# Nanobody edits against a Bacillota transposase

Target, a Bacillota transposase or one domain of it: MAKYSPEFKLHVVNEYLQGTLGYRLLAKKYQMSSPSPIKDWVRQYDQNGKSGLEPKENQGYTGEFKLNVLNSMKAPGASYSQTAIHFGISETGTIANWNAILLKEGGRGII

Starting nanobody binder, numbered sequentially rather than by an antibody scheme: QVQLQESGGGLVQAGGSLRLSCAASGNDQGLGLMGWYRQAPGKEREFVAAIDKNGDPLYADSVKGRFTISRDNAKNTVYLQMNSLKPEDTAVYYCASGALQYWGQGTQVTVSS

Modelled complex:
């Protein structure tokens, strides 16, 4: 099952907000089998802002919490698995993703 | 059951500035995305700007660099600061909320040359 990127979701939501195409025509334009995902993205954007279009694994954590987790990774011998256990994070991929964003964009990208 | 009330419209000379306000009231589960649209006579309503729950803005290309959208969540109010106004900015400006479910009555902005 293919997943849509947050950037693509935001692009489609922005196009909906321009007011020229409704959900059905937007679904047709982007060769989607149903308008339901677009309706969901608009609702998610309305309810949670831009971050509501991100994968669920990245939602619900504060920027402060994420930075605390990444700062703990500076310790000698730290690992994603040990860090995930310590902070109660169920998936080590979550921390790896935060670390990759930090390396590319600095603290701004994490918050 | 959200009510939106715009204010701040009026007549201004080209190059001037205006600040629009949109106050929201009524039952809500928390206001989310809020935005401004405009409609000139004989034209279709067009998007101007929006701001999400977290304060991240979105602008139409025609207003970038001239207009600034902001919000005050404690007052449930969104603002549109319009600078460097041009005659083509003349329109009725509408506030919208709830993914375009709720709309204000509109406020007239007229920019004279």
């Amino acid at each position: 099952m293919a997943k849509y990127s947050p950037e693509f979701k935001l692009h489609v939501v922005n196009e909906y907000l321009q007011g020229t195409l409704g959900y059905r025509l937007l679904a047709k334009k982007y060769q989607m089998s149903s308008p339901s995902p677009i309706k969901d993205w608009v609702r998610q954007y309305d309810q949670n802002g831009k971050s509501g279009l991100e994968p669920k694994e990245n939602q619900g954590y504060t920027g402060e919490f994420k930075l605390n987790v990444l700062n703990s990774m500076k310790a000698p011998g730290a690992s994603y698995s040990q860090t995930a256990i310590h902070f109660g994070i169920s998936e080590t991929g979550t921390i790896a993703n935060w670390n990759a964003i930090l390396l590319k964009e600095g603290g701004r990208g994490i918050i | 059951q959200v009510q939106l009330q715009e204010s701040g419209g009026g007549l201004v000379q080209a190059g001037g500035s205006l600040r629009l306000s949109c106050a929201a009231s009524g039952n809500d589960q928390g206001l989310g995305l809020m935005g401004w649209y405009r409609q000139a006579p004989g034209k279709e309503r067009e998007f101007v700007a929006a701001i999400d729950k977290n304060g991240d803005p979105l602008y139409a290309d025609s207003v970038k660099g001239r207009f600034t959208i902001s919000r005050d969540n404690a007052k449930n109010t969104v603002y549109l600061q319009m600078n460097s106004l041009k005659p083509e900015d003349t329109a009725v400006y509408y506030c919208a909320s709830g993914a375009l479910q709720y709309w204000g009555q509109g406020t007239q902005v007229t920019v004279s040359s």

All structures and binding outcomes here are computed estimates, and none has been measured.

## Around target D46 and L17

Does G32Y/A99Y hurt the binder's predicted binding?

Result: Yes, severely. In the starting design, binder G32 in CDR1 grazes target D46, and A99 in CDR3 rests against it. With both tyrosines, no reliable complex is modelled. Large rings may crowd this spot, though either edit could be responsible. The starting design remains the incumbent.

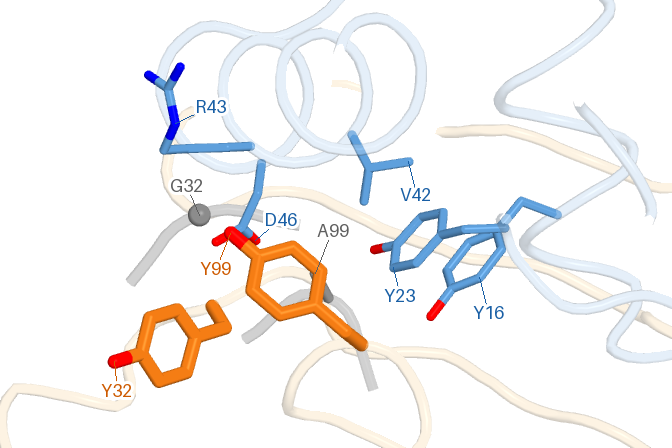
G32Y/A99Y near target Y16, V42 and D46, with old side chains gray, new ones orange and target residues blue. In every panel, a dashed line is a polar contact in that particular model; a bond that most other predictions lack is treated as absent in the text.

Is the N54D/A99V variant expected to keep, gain or lose binding?

Result: It is likely to lose a great deal, and is dropped. Binder N54 in CDR2 hydrogen-bonds to the backbone of target N48, while A99 meets target D46. The variant cannot be placed with confidence. Aspartate lacks asparagine's side-chain hydrogen-bond donor, which may matter, but the two edits are not separated here.

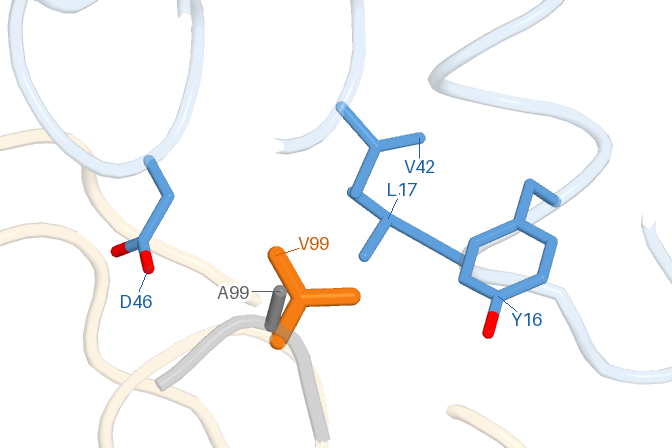
A99V beside target Y16, L17, V42 and D46.

Is A50V/L100F likely to strengthen binding?

Result: Yes, likely, and this variant becomes the incumbent. Binder A50 in CDR2 has no consistent contact, whereas valine just reaches target L17 and Y45. In CDR3, F100 lies against target Y16 and L17, as leucine did. Extra nonpolar surface plausibly suits these hydrophobic residues, although neither edit can claim the gain alone.

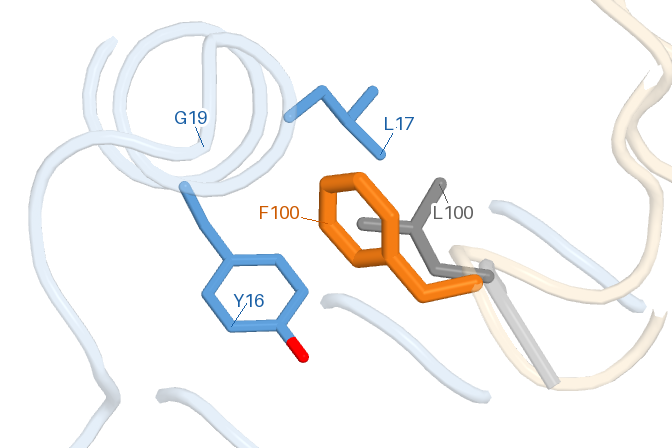
L100F beside target Y16, L17 and G19.

## CDR2 and the neighbouring loops

Does K53R/G98T hurt predicted binding?

Result: Yes, so the incumbent stays. In CDR2, arginine keeps binder K53's hydrogen bond to the backbone of target Q47 but gives up its packing against target N48. CDR3 position 98 only skims target D46 with either residue. Binder L33 also loses its backbone-to-backbone hydrogen bond with D46, so preserving the charge at 53 does not guarantee the same fit.

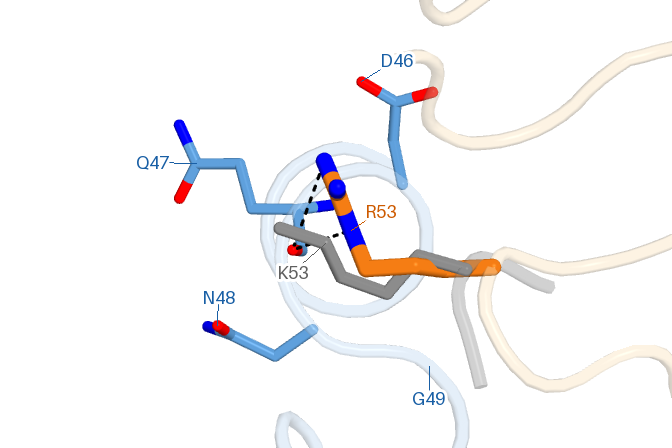
K53R beside target D46, Q47, N48 and G49.

Should D52G/F100Y keep, gain or lose predicted binding?

Result: It is likely to lose heavily, and is set aside. Binder D52 in CDR2 sits against target Y45 and G49 and hydrogen-bonds to the backbone of target K50. Glycine removes that side chain, while tyrosine adds a hydroxyl to the binder ring beside target Y16 and L17. Either could explain why no dependable pose emerges.

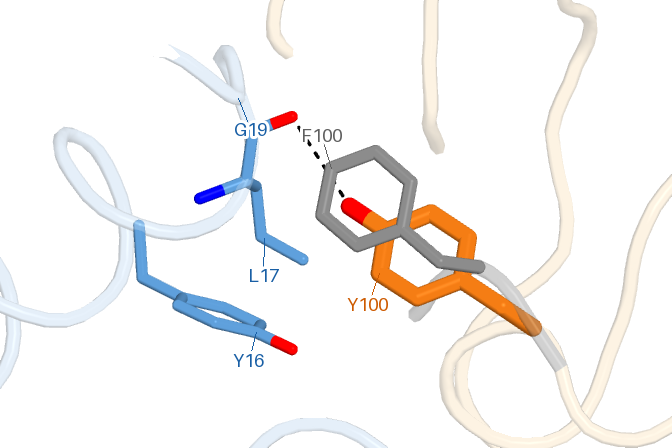
F100Y beside target Y16, L17 and G19.

Is G32R/L58I likely to strengthen binding?

Result: Yes, likely, and both edits join the incumbent. Where binder G32 hardly reached target D46, arginine lies against it and forms a salt bridge. In CDR2, binder I58 meets target N14 just as leucine did. The new charge pair is the more obvious explanation, but the variant does not isolate it.

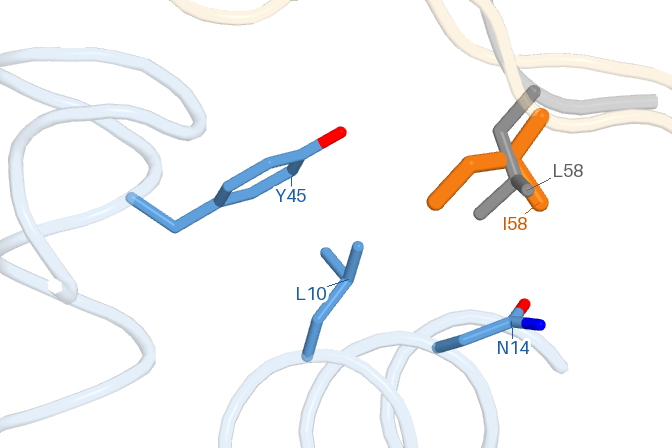
L58I beside target L10, N14 and Y45.

## CDR1 and the target's Y45–D46 surface

Does L33F/D52V hurt predicted binding?

Result: Yes, greatly, and it is rejected. Binder L33 in CDR1 touches target L17, Y45 and D46 and hydrogen-bonds to D46 through its backbone. Phenylalanine trades Y45 for target Y16 and loses the backbone-to-backbone bond, while binder V52 cannot make aspartate's bond to target K50. The pose shifts, bringing binder L31 against target R43 and D46 but breaking the R32 salt bridge and binder K53's contacts. The new packing apparently cannot repay the lost polar interactions.

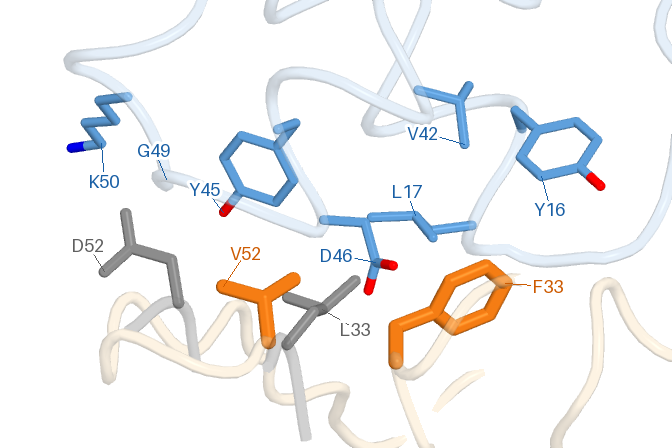
L33F/D52V among target Y16, L17, Y45, D46, G49 and K50.

Is L31I/A99K expected to keep, gain or lose binding?

Result: It is likely to lose much of it, so the incumbent stands. Binder L31 in CDR1 brushes target D46 and Q47, and isoleucine brushes only Q47. Binder K99 presses on target V42 and D46 more firmly than alanine, yet forms no salt bridge. Binder F47 gains target L17, but L33 loses it and K53 loses its bond to target Q47. A long, charged side chain may fit this partly hydrophobic spot poorly, though L31I could contribute.

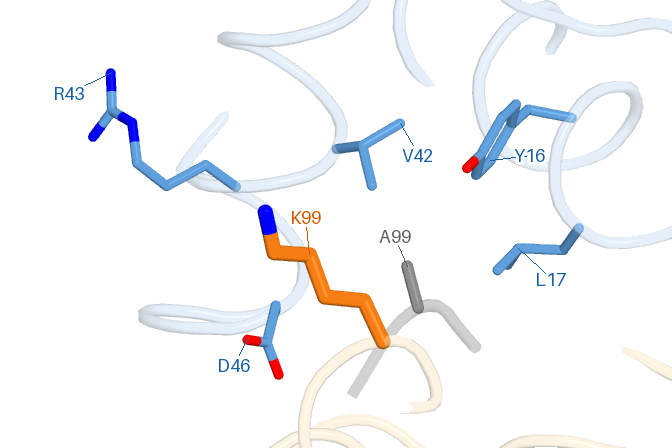
A99K beside target Y16, L17, V42, R43 and D46.

Is L33K likely to strengthen binding?

Result: No, it probably weakens it drastically, and leucine stays. No trustworthy pose is found. Lysine might seem a natural partner for target D46, but binder L33 also nestles against target L17 and Y45, where burying a charge is presumably costly.

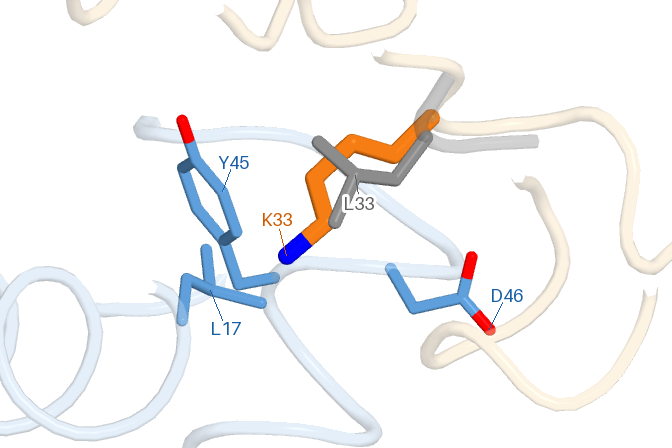
L33K beside target L17, Y45 and D46, with the variant laid onto the earlier design's pose.

## The CDR2 face, from target N14 to K50

Does I58P hurt predicted binding?

Result: Yes, severely, and it is discarded. Binder I58 rests against target N14, whereas the proline variant has no convincing placement. Proline restricts the backbone and removes its amide hydrogen, so it may distort this end of CDR2.

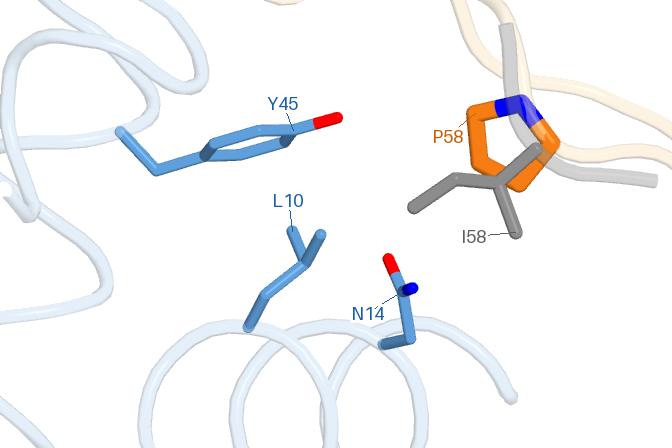
I58P beside target L10, N14 and Y45.

Would I58P/F100D be expected to keep, gain or lose binding?

Result: It is likely to lose heavily, leaving the incumbent unchanged. Besides the proline facing target N14, a charge replaces the binder ring against target Y16 and L17. That looks chemically unfavorable, but I58P alone already leaves the pose uncertain, so the same result here says little about F100D.

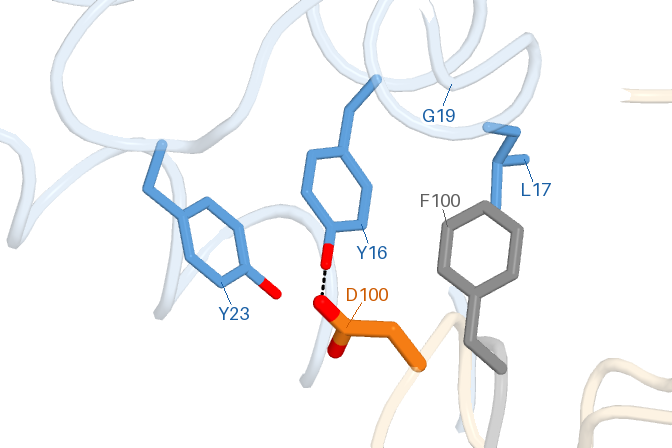
F100D beside target Y16, L17, G19 and Y23.

Is D52E likely to strengthen binding?

Result: No, it probably weakens it sharply, and aspartate is retained. Glutamate keeps the charge and adds just one methylene, yet the complex cannot be modelled reliably. Binder D52 seems to have the particular length needed to tuck against target Y45 and G49 while bonding to the backbone of target K50.

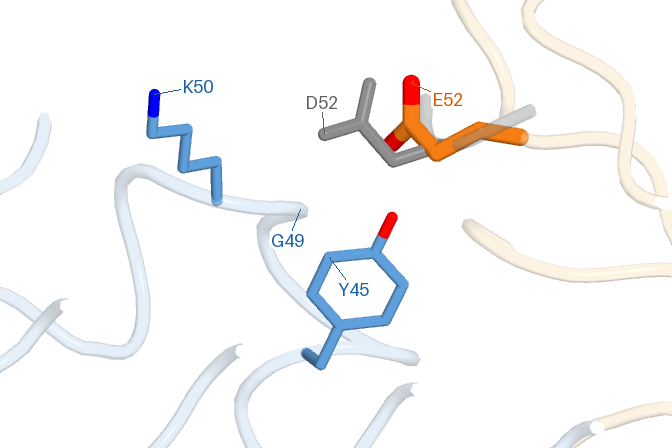
D52E beside target Y45, G49 and K50.

Does V50F/I58P hurt predicted binding?

Result: Yes, greatly, and neither edit is kept. Binder V50 lightly touches target L17 and I58 meets target N14, but the variant has no credible pose. Phenylalanine might overfill the space, although the proline suffices to explain the loss.

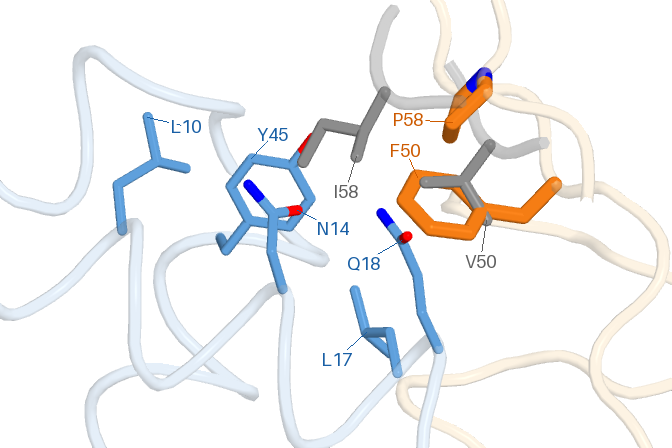
V50F/I58P among target L10, N14, L17, Q18 and Y45.

## The target's Y16–V42 patch and its surroundings

Is A99V alone expected to keep, gain or lose binding?

Result: It is likely to gain, and becomes the incumbent. Binder A99 only skims target Y16, L17, V42 and D46, while valine sits snugly against them all, apparently filling a small hollow. Binder F47 gains contact with target L17 as L33 loses it, and binder D56 meets target K50. This points to N54D as the problem in the earlier N54D/A99V variant, although the binder has since changed elsewhere.

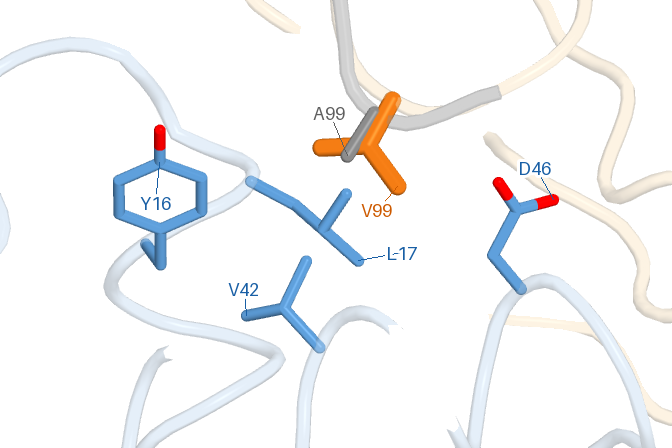
A99V beside target Y16, L17, V42 and D46.

Is R32Y/I58Y likely to strengthen binding?

Result: No, it probably weakens it greatly, and the incumbent holds. Binder Y32 merely grazes target D46, forfeiting arginine's salt bridge. Binder Y58 keeps the contact with target N14 and adds a hydrogen bond to target Q18, while target L17 passes from binder F47 back to L33. The lost charge pair may outweigh the new bond, but the larger residue at 58 could also be costly.

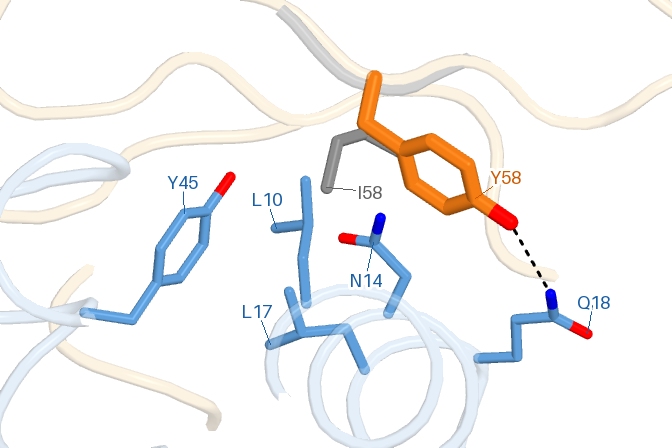
I58Y beside target L10, N14, L17, Q18 and Y45.

Does L33Y hurt predicted binding?

Result: Yes, severely, and it is not adopted. Binder L33 fits against target Y45 and D46, with its backbone bonded to D46, but tyrosine yields no reliable complex. As with phenylalanine, a ring may be too bulky to let the backbones meet.

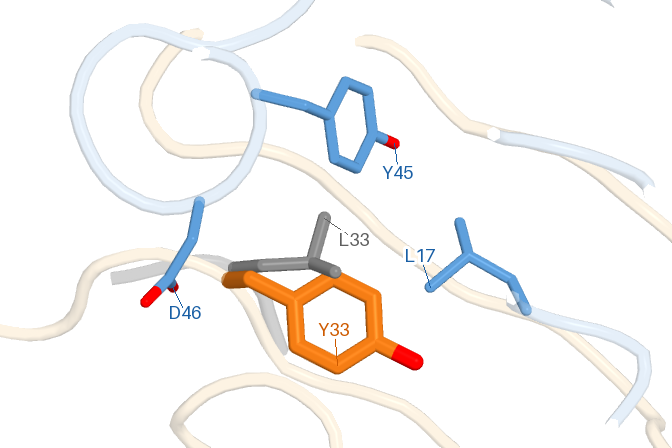
L33Y beside target L17, Y45 and D46.

Should I58L/F100L keep, gain or lose predicted binding?

Result: It is likely to keep about the same binding, so the incumbent stays. Both edits restore starting residues. Binder L58 adds target Y45 to its N14 contact, while L100 keeps target Y16 but loses phenylalanine's contacts with L17 and G19. The effects may cancel, or both positions may simply tolerate either hydrophobic residue.

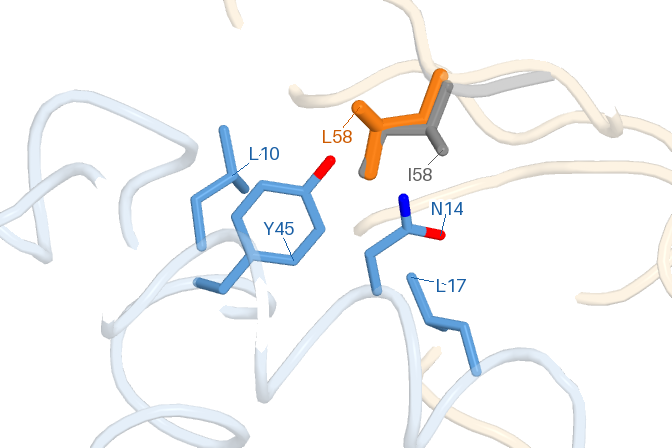
I58L beside target L10, N14, L17 and Y45.

Is K53R/G98N likely to strengthen binding?

Result: No, it probably weakens it, and is passed over. Binder R53 again keeps the bond to target Q47 but loses contact with N48, and binder N98, like glycine, hardly reaches target D46. Binder R32 and L33 gain packing, but F47 and V99 lose target L17 and D56 loses target K50. Both K53R variants also replace G98, so either position could be responsible.

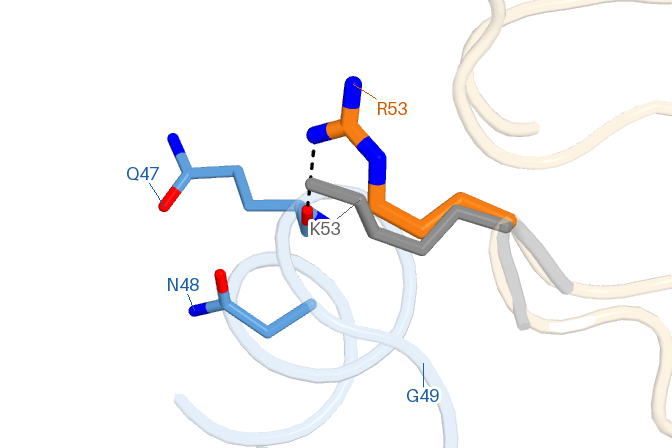
K53R beside target Q47, N48 and G49.

Does G98Y/V99R hurt predicted binding?

Result: Yes, greatly, and it is rejected. Binder Y98 reaches much further than glycine, hydrogen-bonding to target Y23 and lying against V42 and D46. However, binder R99 abandons valine's hollow and only brushes target D46, while binder F100 loses target Y16 and L17. Giving up that hydrophobic patch plausibly outweighs the new contacts.

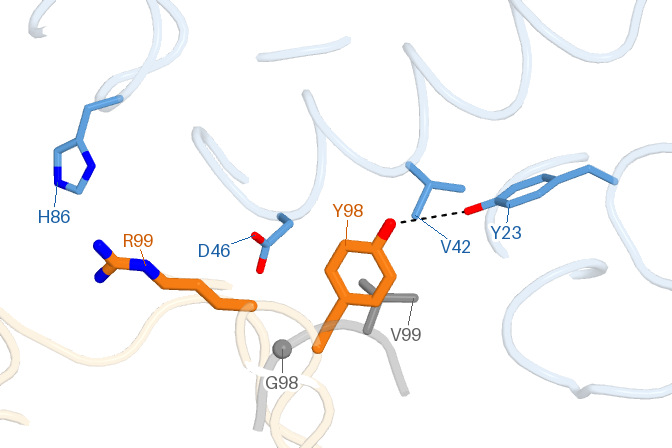
G98Y/V99R near target Y23, V42, D46 and H86, with the old binder laid onto the new pose.

## What this target wants from a binder

The best design carries G32R/A50V/L58I/A99V/L100F. It has a confidently modelled interface and is predicted to bind far better than the start.

Final sequence: QVQLQESGGGLVQAGGSLRLSCAASGNDQGLRLMGWYRQAPGKEREFVAVIDKNGDPIYADSVKGRFTISRDNAKNTVYLQMNSLKPEDTAVYYCASGVFQYWGQGTQVTVSS

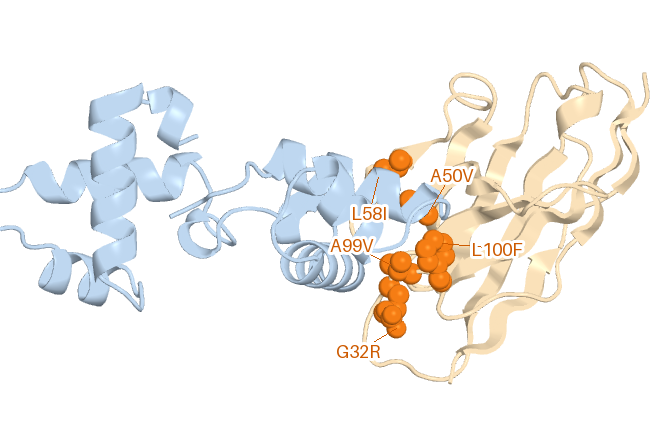
The whole final complex, with the target pale blue, the binder pale orange and side chains that differ from the start as orange spheres.

Around target D46, the predictions favor arginine at binder position 32 for a salt bridge and leucine at 33, whose backbone bonds to D46. Along target Q47 to K50, they favor retaining binder D52, K53 and N54, which hydrogen-bond to the target's backbone. Even conservative replacement is poorly tolerated at 52.

Against target Y16, L17 and V42, they favor nonpolar side chains: compact valine at binder 99 and phenylalanine or leucine at 100. Binder 58 suits isoleucine or leucine against target N14. Framework Y37, bonded to the backbone of target L17, and F47, against target L17 and Q18, complete the interface but are never edited.

The predictions disfavor lysine or aromatic rings at binder 33 and proline at 58. Less certainly, since these edits come in pairs, they disfavor large or charged residues at 99 and replacing G98. Added contacts tend to help when the existing hydrogen bonds and hydrophobic fit survive.